The target is a mannosyl-glycoprotein endo-beta-N-acetylglucosamidase-like domain-containing protein from Chitinophaga.

Target sequence: MFSRGWFCAVLCMLILFGNSAYSQSKNRYVSKYSETAIALMNETGIPASVILGIAMLESGMGTSKNARLLHNHFGIVGSNKLHKKKGVTYRSRYREFASDDASFQFFAKMVMKKKYYSKMKGDAKYKDWLKHMNNSGYSAAGHEWERRVAGMISRYKLYKLDEQMAYSKK

Starting nanobody, numbered sequentially along the chain: QVQLQESGGGLVQAGGSLRLSCAASGSIFSILSMGWYRQAPGKQRELVAVIFKTMTLYADSVKGRFTISRDNAKNTVYLQMDSLRPEDTAVYYCNAISMRGRAERYWGQGTQVTVSS

Here is the predicted structure of the unmutated complex.
């Protein structure tokens, strides 16, 4: 099975782009939100990997009802109007946002208010961020939450986004 | 390459208003975010306001008084500064983050804002 004469541009492009196309379809959430995470990182000093890793875990990569119905990618508790949505029986104590990006912005602002933020801002060491966040009680799941977020960052290579850090503490 | 040109600075009485403009040129389609930083004498440059996609971020010290907006047709970002205070006195720098392979930060030359009591 070694037909070389008809590797026209289409077959060569399929070979060349096959892995790339699969990689992008496997990472549709990352492709959709990476620019938002990079922009937030460069304005706040929170690693893009931490932002996306938590968002991916907490939202089921955007598939959760909280993400779809409330635009809430971070599991943030607050008010919502689910009871006013026609045909929706799902109820939740999670906050409704005006957009997906609004939940990302709110998460970043919430982290900026934490005591560890001033020490950590502009540091790209995502494991240290997760440790500080866990030690401050970010999730009732404790170390298991920390492990699962770090797993998301590692599996999807989100730490590579942190190479785009152009944040200045000054 | 991105070039940023600020305008609209000046002297104003406390309680007054100014509108800053920042026009971007060059590789404008790679711009991820635009905004304003300021630097008072003897202080470090600090974030004032930034706009990216559908989001805005403000420093706590200007929230409710300053409004950032964007005109995409003109590649221009505006900072409406209301209820100005003497502590708002600074050089205001337009800033952009461009994503063209690598994220790069670009600065304008700065425009002086002076708020007298």
């Amino acid at each position: 099975m070694f037909s070389r004469g008809w590797f026209c541009a289409v077959l060569c492009m399929l070979i060349l782009f096959g892995n790339s196309a699969y990689s992008q379809s496997k990472n549709r959430y990352v492709s959709k939100y990476s620019e938002t995470a990079i922009a937030l990182m460069n304005e706040t000093g929170i690693p893009a990997s931490v932002i996306l890793g938590i968002a991916m875990l907490e939202s089921g990569m955007g598939t959760s009802k909280n993400a779809r119905l409330l635009h809430n990618h971070f599991g943030i508790v607050g008010s919502n109007k689910l009871h006013k949505k026609k045909g929706v029986t799902y109820r939740s104590r999670y906050r409704e946002f005006a957009s997906d990006d609004a939940s990302f912005q709110f998460f970043a602002k919430m982290v900026m208010k934490k005591k560890y933020y001033s020490k950590m801002k502009g540091d790209a060491k995502y494991k240290d961020w997760l440790k500080h966040m866990n030690n401050s009680g970010y999730s009732a799941a404790g170390h298991e939450w920390e492990r699962r977020v770090a797993g998301m960052i590692s599996r999807y290579k989100l730490y590579k986004l942190d190479e785009q850090m152009a944040y200045s503490k000054k | 390459q991105v070039q940023l040109q600020e305008s609209g600075g000046g002297l104003v009485q406390a309680g007054g208003s100014l509108r800053l403009s920042c026009a971007a040129s060059g590789s404008i389609f790679s711009i991820l975010s635009m905004g304003w930083y300021r630097q008072a004498p003897g202080k470090q440059r600090e974030l004032v306001a930034v706009i990216f996609k559908t989001m805005t971020l403000y420093a706590d010290s200007v929230k409710g008084r300053f409004t950032i907006s964007r005109d995409n047709a003109k590649n221009t970002v505006y900072l409406q500064m209301d209820s100005l205070r003497p502590e708002d006195t600074a050089v205001y720098y337009c800033n952009a983050i461009s994503m063209r392979g690598r994220a790069e930060r670009y600065w304008g030359q700065g425009t002086q804002v002076t708020v007298s009591s």

All structures and changes in binding described here come from computation, not from measurement.

## Round 1: L57F

Nanobody residue L57, in CDR2, packs against the target's K109. Phenylalanine is predicted to be tolerated, with no clear gain, so the starting design remains the reference. The ring reaches target T44, Q105 and M112 as well as K109, but the nanobody's S33 loses its hydrogen bond to target E43, which may offset the wider packing.

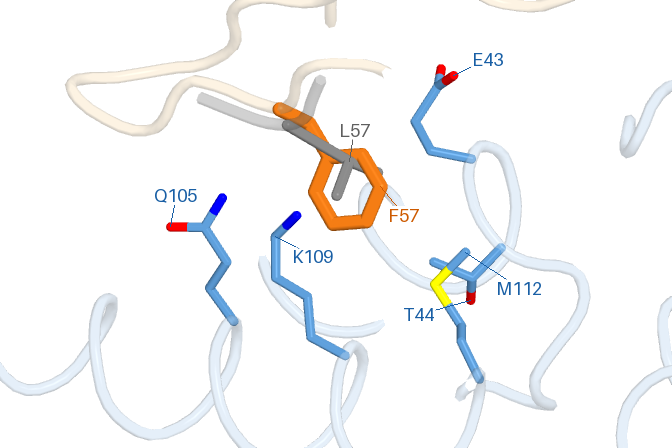
L57F with target E43, T44, Q105, K109 and M112; in close-ups the old side chain is gray, the new one orange and the target's residues blue. Here and below, any dashes link polar atoms that lie close in one sampled model; the discussion ignores those that don't recur across predictions.

## Round 2: I97L

In CDR3, I97 rests on the target's N42. The leucine variant scores above the reference and takes its place. L97 also packs on N42, so the contacts do not explain the gain; moving the branch away from the backbone may give a more comfortable fit.

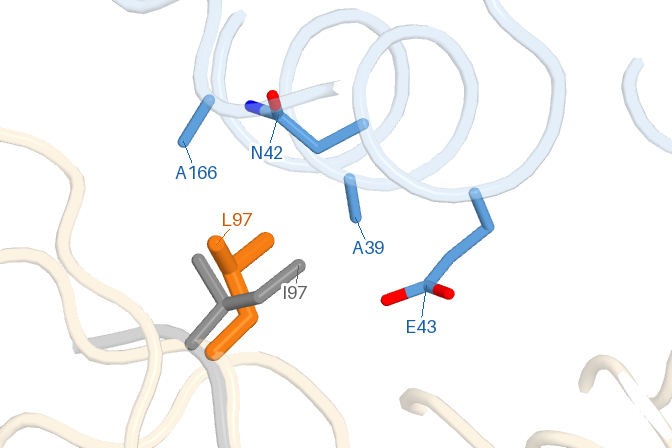
I97L beside target A39, N42, E43 and A166.

## Round 3: R105Y

R105 of CDR3 forms a salt bridge with target E43 and hydrogen bonds to the backbone of N42 and A166. Tyrosine scores level with the reference and is not kept. It retains the bond to N42 and packs on N42 and A166, suggesting that the salt bridge is dispensable.

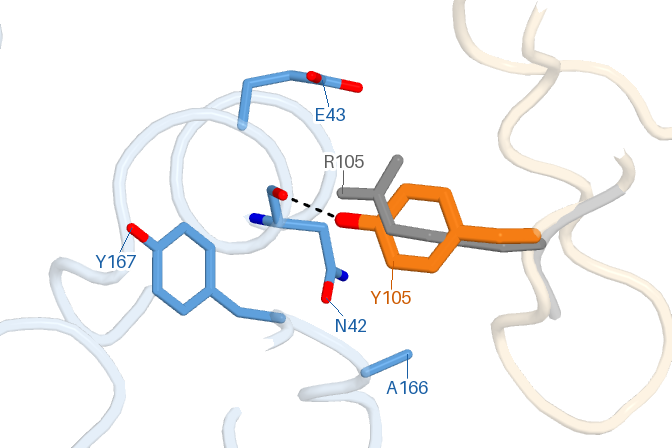
R105Y with target N42, E43, A166 and Y167.

## Round 4: V50K

V50 in CDR2 lies against target E43. Lysine is predicted to be severely damaging, and valine stays. K50 does form a salt bridge with E43 and a hydrogen bond to its backbone, but the nanobody's T54 and M55 lose contacts with target D101, and its G101 loses a bond to Q164. Accommodating a long, charged side chain probably costs more than the ion pair returns.

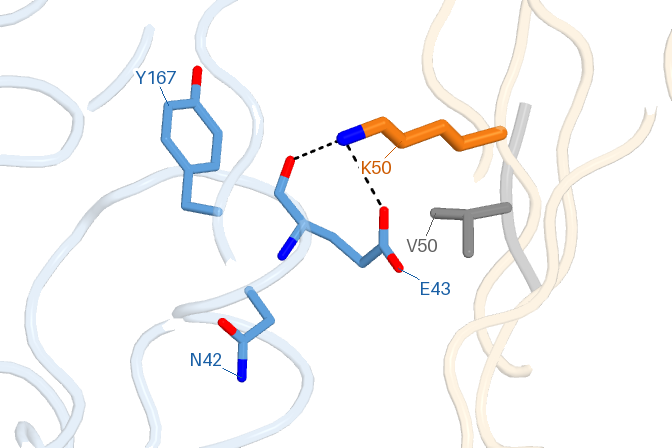
V50K near target N42, E43 and Y167.

## Round 5: S33H

The CDR1 residue S33 hydrogen bonds to target E43. With histidine, the design scores far below the reference and is dropped. The complex cannot be modelled reliably, so its contacts are unknown. An imidazole ring may be too large for the space serine occupies.

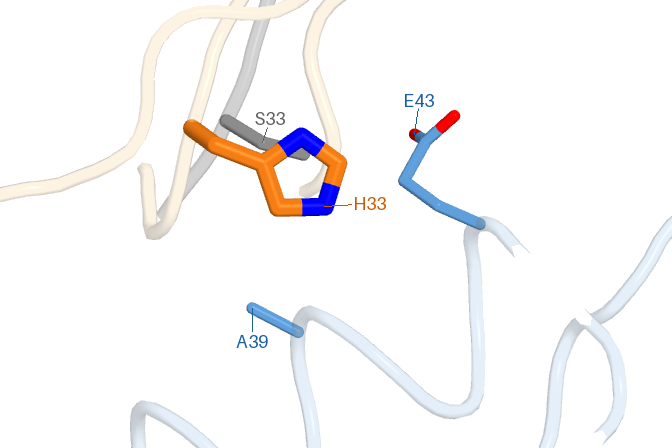
S33H with target A39 and E43.

## Round 6: T56V

T56 in CDR2 bonds to target Q105 through its backbone. Predicted binding is essentially unchanged with valine, and the reference stands. The bond survives, as expected for an interaction that does not use the threonine hydroxyl.

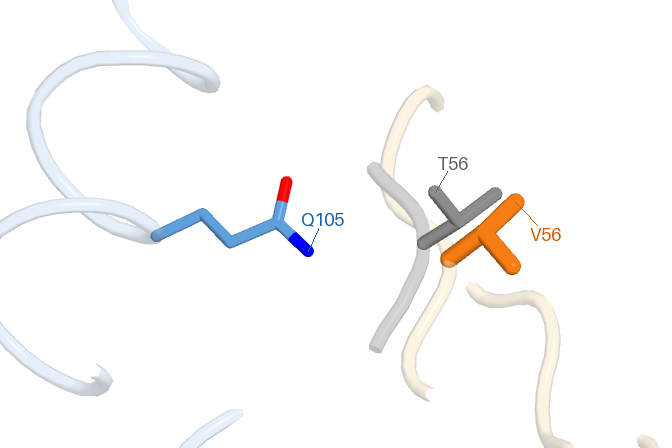
T56V next to target Q105.

## Round 7: K53Q

K53, also in CDR2, makes a hydrogen bond to target T36 and a salt bridge with D101. The substitution is predicted to be damaging and is discarded. Glutamine only grazes these residues, probably because it lacks both the reach and the positive charge of lysine.

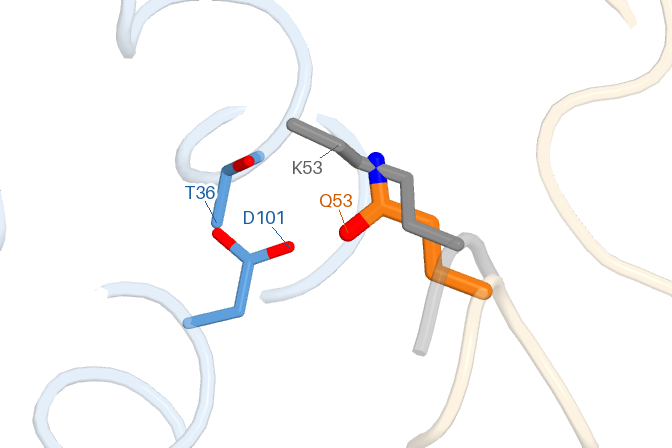
K53Q with target T36 and D101.

## Round 8: F52I

The ring of F52 in CDR2 sits on target A39 and L40. Isoleucine is predicted to be advantageous, and the reference now carries I97L and F52I. I52 keeps those contacts and adds E43. The nanobody's L32, S33 and K53 gain packing on target A39, E43 and D101 respectively, although T54 loses its hydrogen bond to D101. The smaller side chain may let the neighboring residues settle closer to the target.

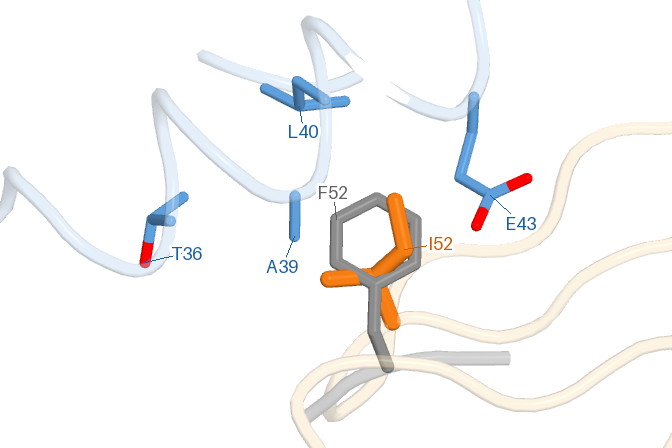
F52I against target T36, A39, L40 and E43.

## Round 9: S33R

S33 now packs on target E43 as well as hydrogen bonding to it. Arginine scores far below the reference and is rejected. As with histidine, no trustworthy binding arrangement emerges. Although arginine could in principle pair with glutamate, both results suggest that this position has little room.

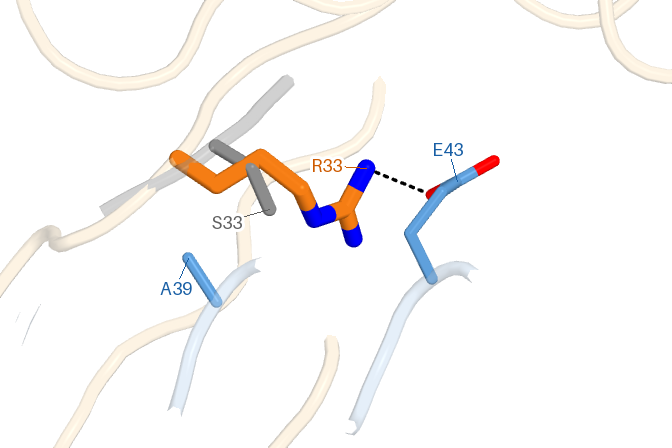
S33R beside target A39 and E43.

## Round 10: R105P

This substitution removes the arginine that pairs with target E43 and bonds to the backbone of N42 and A166. Proline is predicted to be tolerated, though it brings no benefit and is not adopted. It packs on target K169 instead, while the nanobody's Y37, N95 and W107 pick up K170 and Q44 lets go of it. The target's flexible tail may rearrange to compensate; as with tyrosine, the charge seems optional.

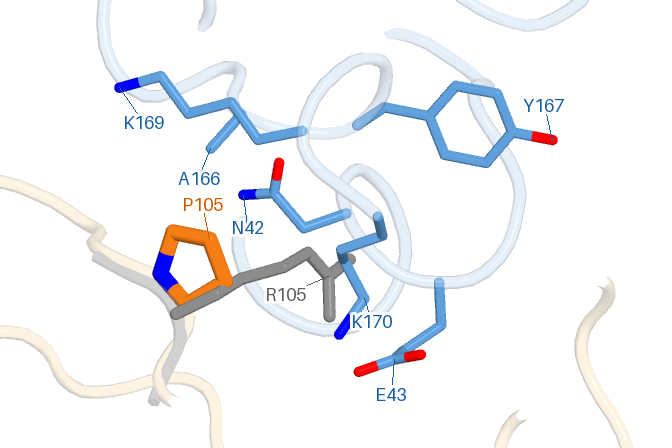
R105P with target N42, E43, A166, Y167, K169 and K170.

## Round 11: L97K

L97 now packs on target A39 and N42. The prediction for lysine is strongly damaging, so leucine is retained. K97 trades that packing for a salt bridge with E43. Meanwhile the nanobody's K53 loses its salt bridge with target D101, and M99 shifts from Q164 to I38. As at position 50, a new ion pair with E43 seems not to repay the disturbance around it.

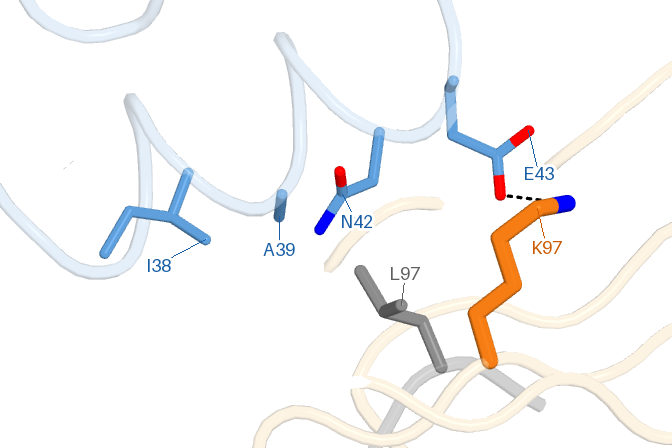
L97K among target I38, A39, N42 and E43.

## Round 12: G101N

The nanobody's G101, in CDR3, makes a backbone hydrogen bond to target Q164. Asparagine scores about the same, leaving the reference in place. N101 has hardly any contact with Q164, which suggests that the bond contributes little.

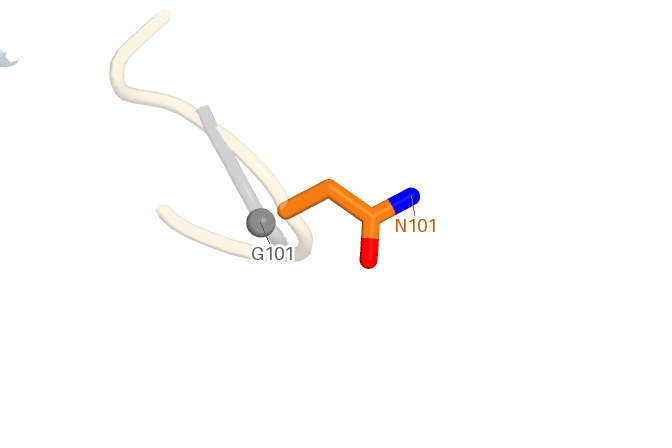
G101N, with no target residue close enough to be drawn.

## Round 13: L57N

L57 still leans on target K109. The asparagine variant scores below the reference and is set aside. N57 keeps that contact, but the nanobody's M55 loses its packing on target L40, and Q44 on K170. A small polar amide is probably a poorer partner than leucine for the hydrocarbon stem of K109.

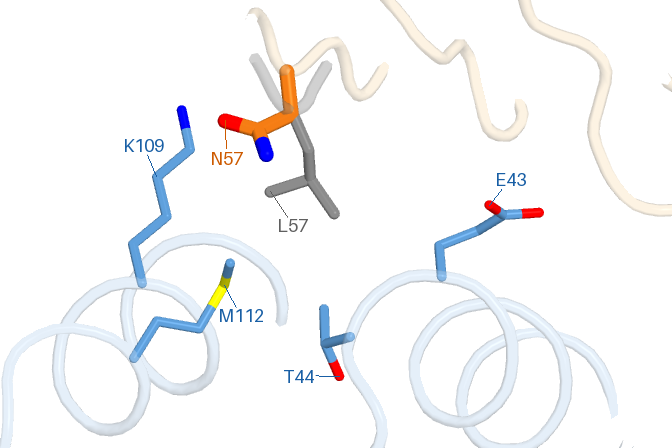
L57N with target E43, T44, K109 and M112.

## Round 14: R102H

R102 in CDR3 only brushes target Q164. Histidine makes no clear difference to predicted binding and is not carried forward. It stays just as peripheral, and the contacts lost elsewhere, including the bond from the nanobody's G101 to Q164, appear to cost little.

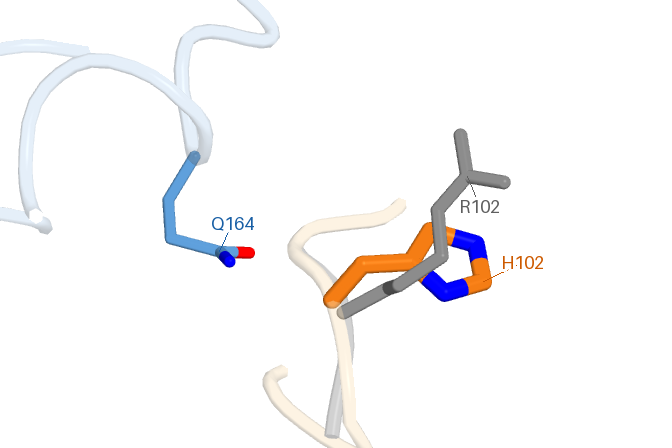
R102H near target Q164.

## Round 15: L97F

Here an aromatic ring replaces the leucine lying on target A39 and N42. The change is predicted to be damaging, though less so than lysine, and L97 stays. F97 extends to target I38, while the nanobody's K53 loses its packing on D101. The ring may be too bulky, so touching more residues need not mean a better fit.

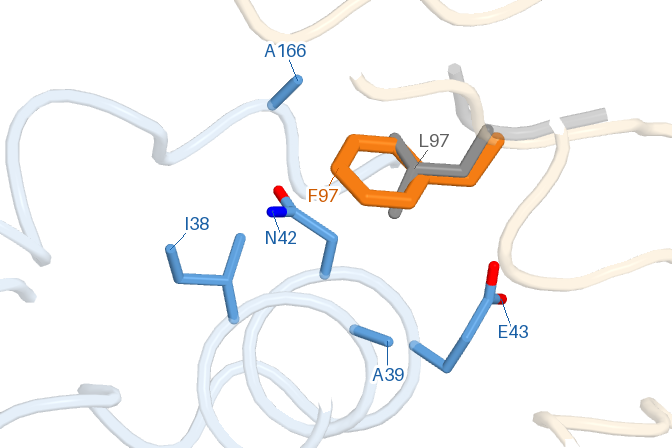
L97F with target I38, A39, N42, E43 and A166.

## Round 16: G101P

Proline replaces the nanobody glycine whose backbone bonds to target Q164. It scores on a par with the reference, which is unchanged. P101 has no amide hydrogen to donate and scarcely meets Q164, while the nanobody's M99 gains contact with target I38. This agrees with asparagine: the loop tip seems permissive.

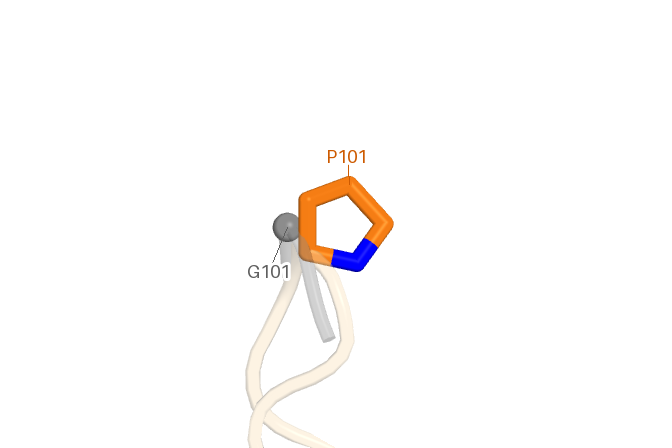
G101P, with no target residue near enough to show.

## Round 17: M99L

M99 in CDR3 packs against target Q164. Leucine is predicted to be tolerated without improving matters, so methionine remains. L99 makes the same contact, and either nonpolar side chain apparently serves.

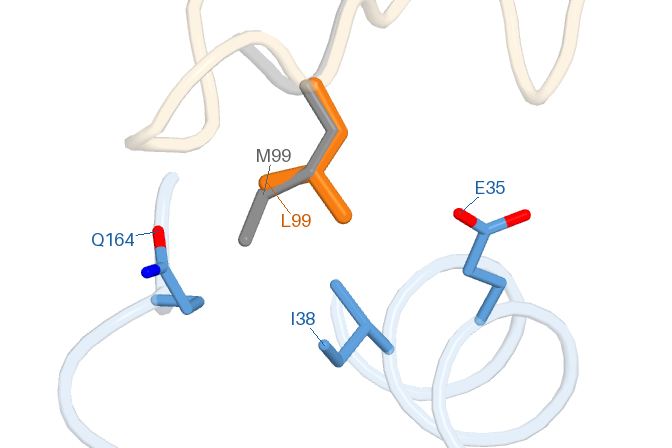
M99L with target E35, I38 and Q164.

## Round 18: L57F

The substitution from round 1 returns, now alongside I97L and F52I, with L57 again packing on target K109. This time it is predicted to be advantageous and joins the reference. F57 covers target L40, T44, Q105, A108, K109 and M112, and the nanobody's S33 keeps its bond to E43. The earlier substitutions may seat the nanobody so that the ring fits this largely nonpolar patch better, though neither is tested alone in enough detail to claim that effect.

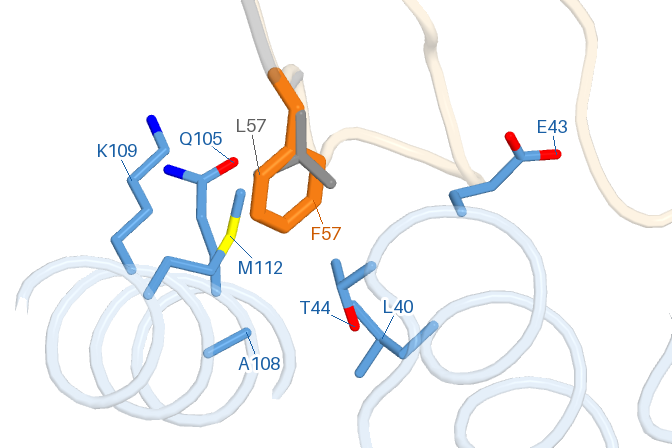
L57F against target L40, E43, T44, Q105, A108, K109 and M112.

## The resulting design

The best design combines F52I, L57F and I97L. It scores far above the starting nanobody, and its interface is predicted with confidence.

Final sequence: QVQLQESGGGLVQAGGSLRLSCAASGSIFSILSMGWYRQAPGKQRELVAVIIKTMTFYADSVKGRFTISRDNAKNTVYLQMDSLRPEDTAVYYCNALSMRGRAERYWGQGTQVTVSS

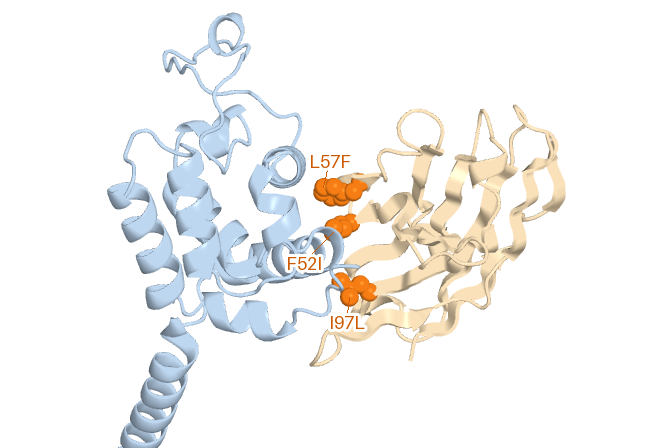
The whole final complex, with the target pale blue, the nanobody pale orange and the side chains that differ from the start as orange spheres.

## What this target wants

The predictions favor well-sized nonpolar side chains along the target helix bearing A39, L40, N42 and E43. On the nanobody, that means isoleucine over phenylalanine at 52, and leucine over isoleucine or phenylalanine at 97. Position 57 has room for an aromatic ring between target L40 and the A108, K109 and M112 surface, although the benefit appears only with the other two substitutions present. Asparagine there is disfavored.

The polar contacts that seem worth preserving are the small S33 bonded to target E43, and the positively charged K53 reaching target T36 and D101. Target E43 looks like an invitation for positive charge, but lysine at nanobody position 50 or 97, and arginine or histidine at 33, are all predicted to be severely damaging. Compact valine is favored at 50.

Nanobody positions 56, 99, 101, 102 and 105 accept every substitution tried without a clear predicted gain or loss. The models reward fit in the center of the interface more than the sheer number of contacts or new salt bridges.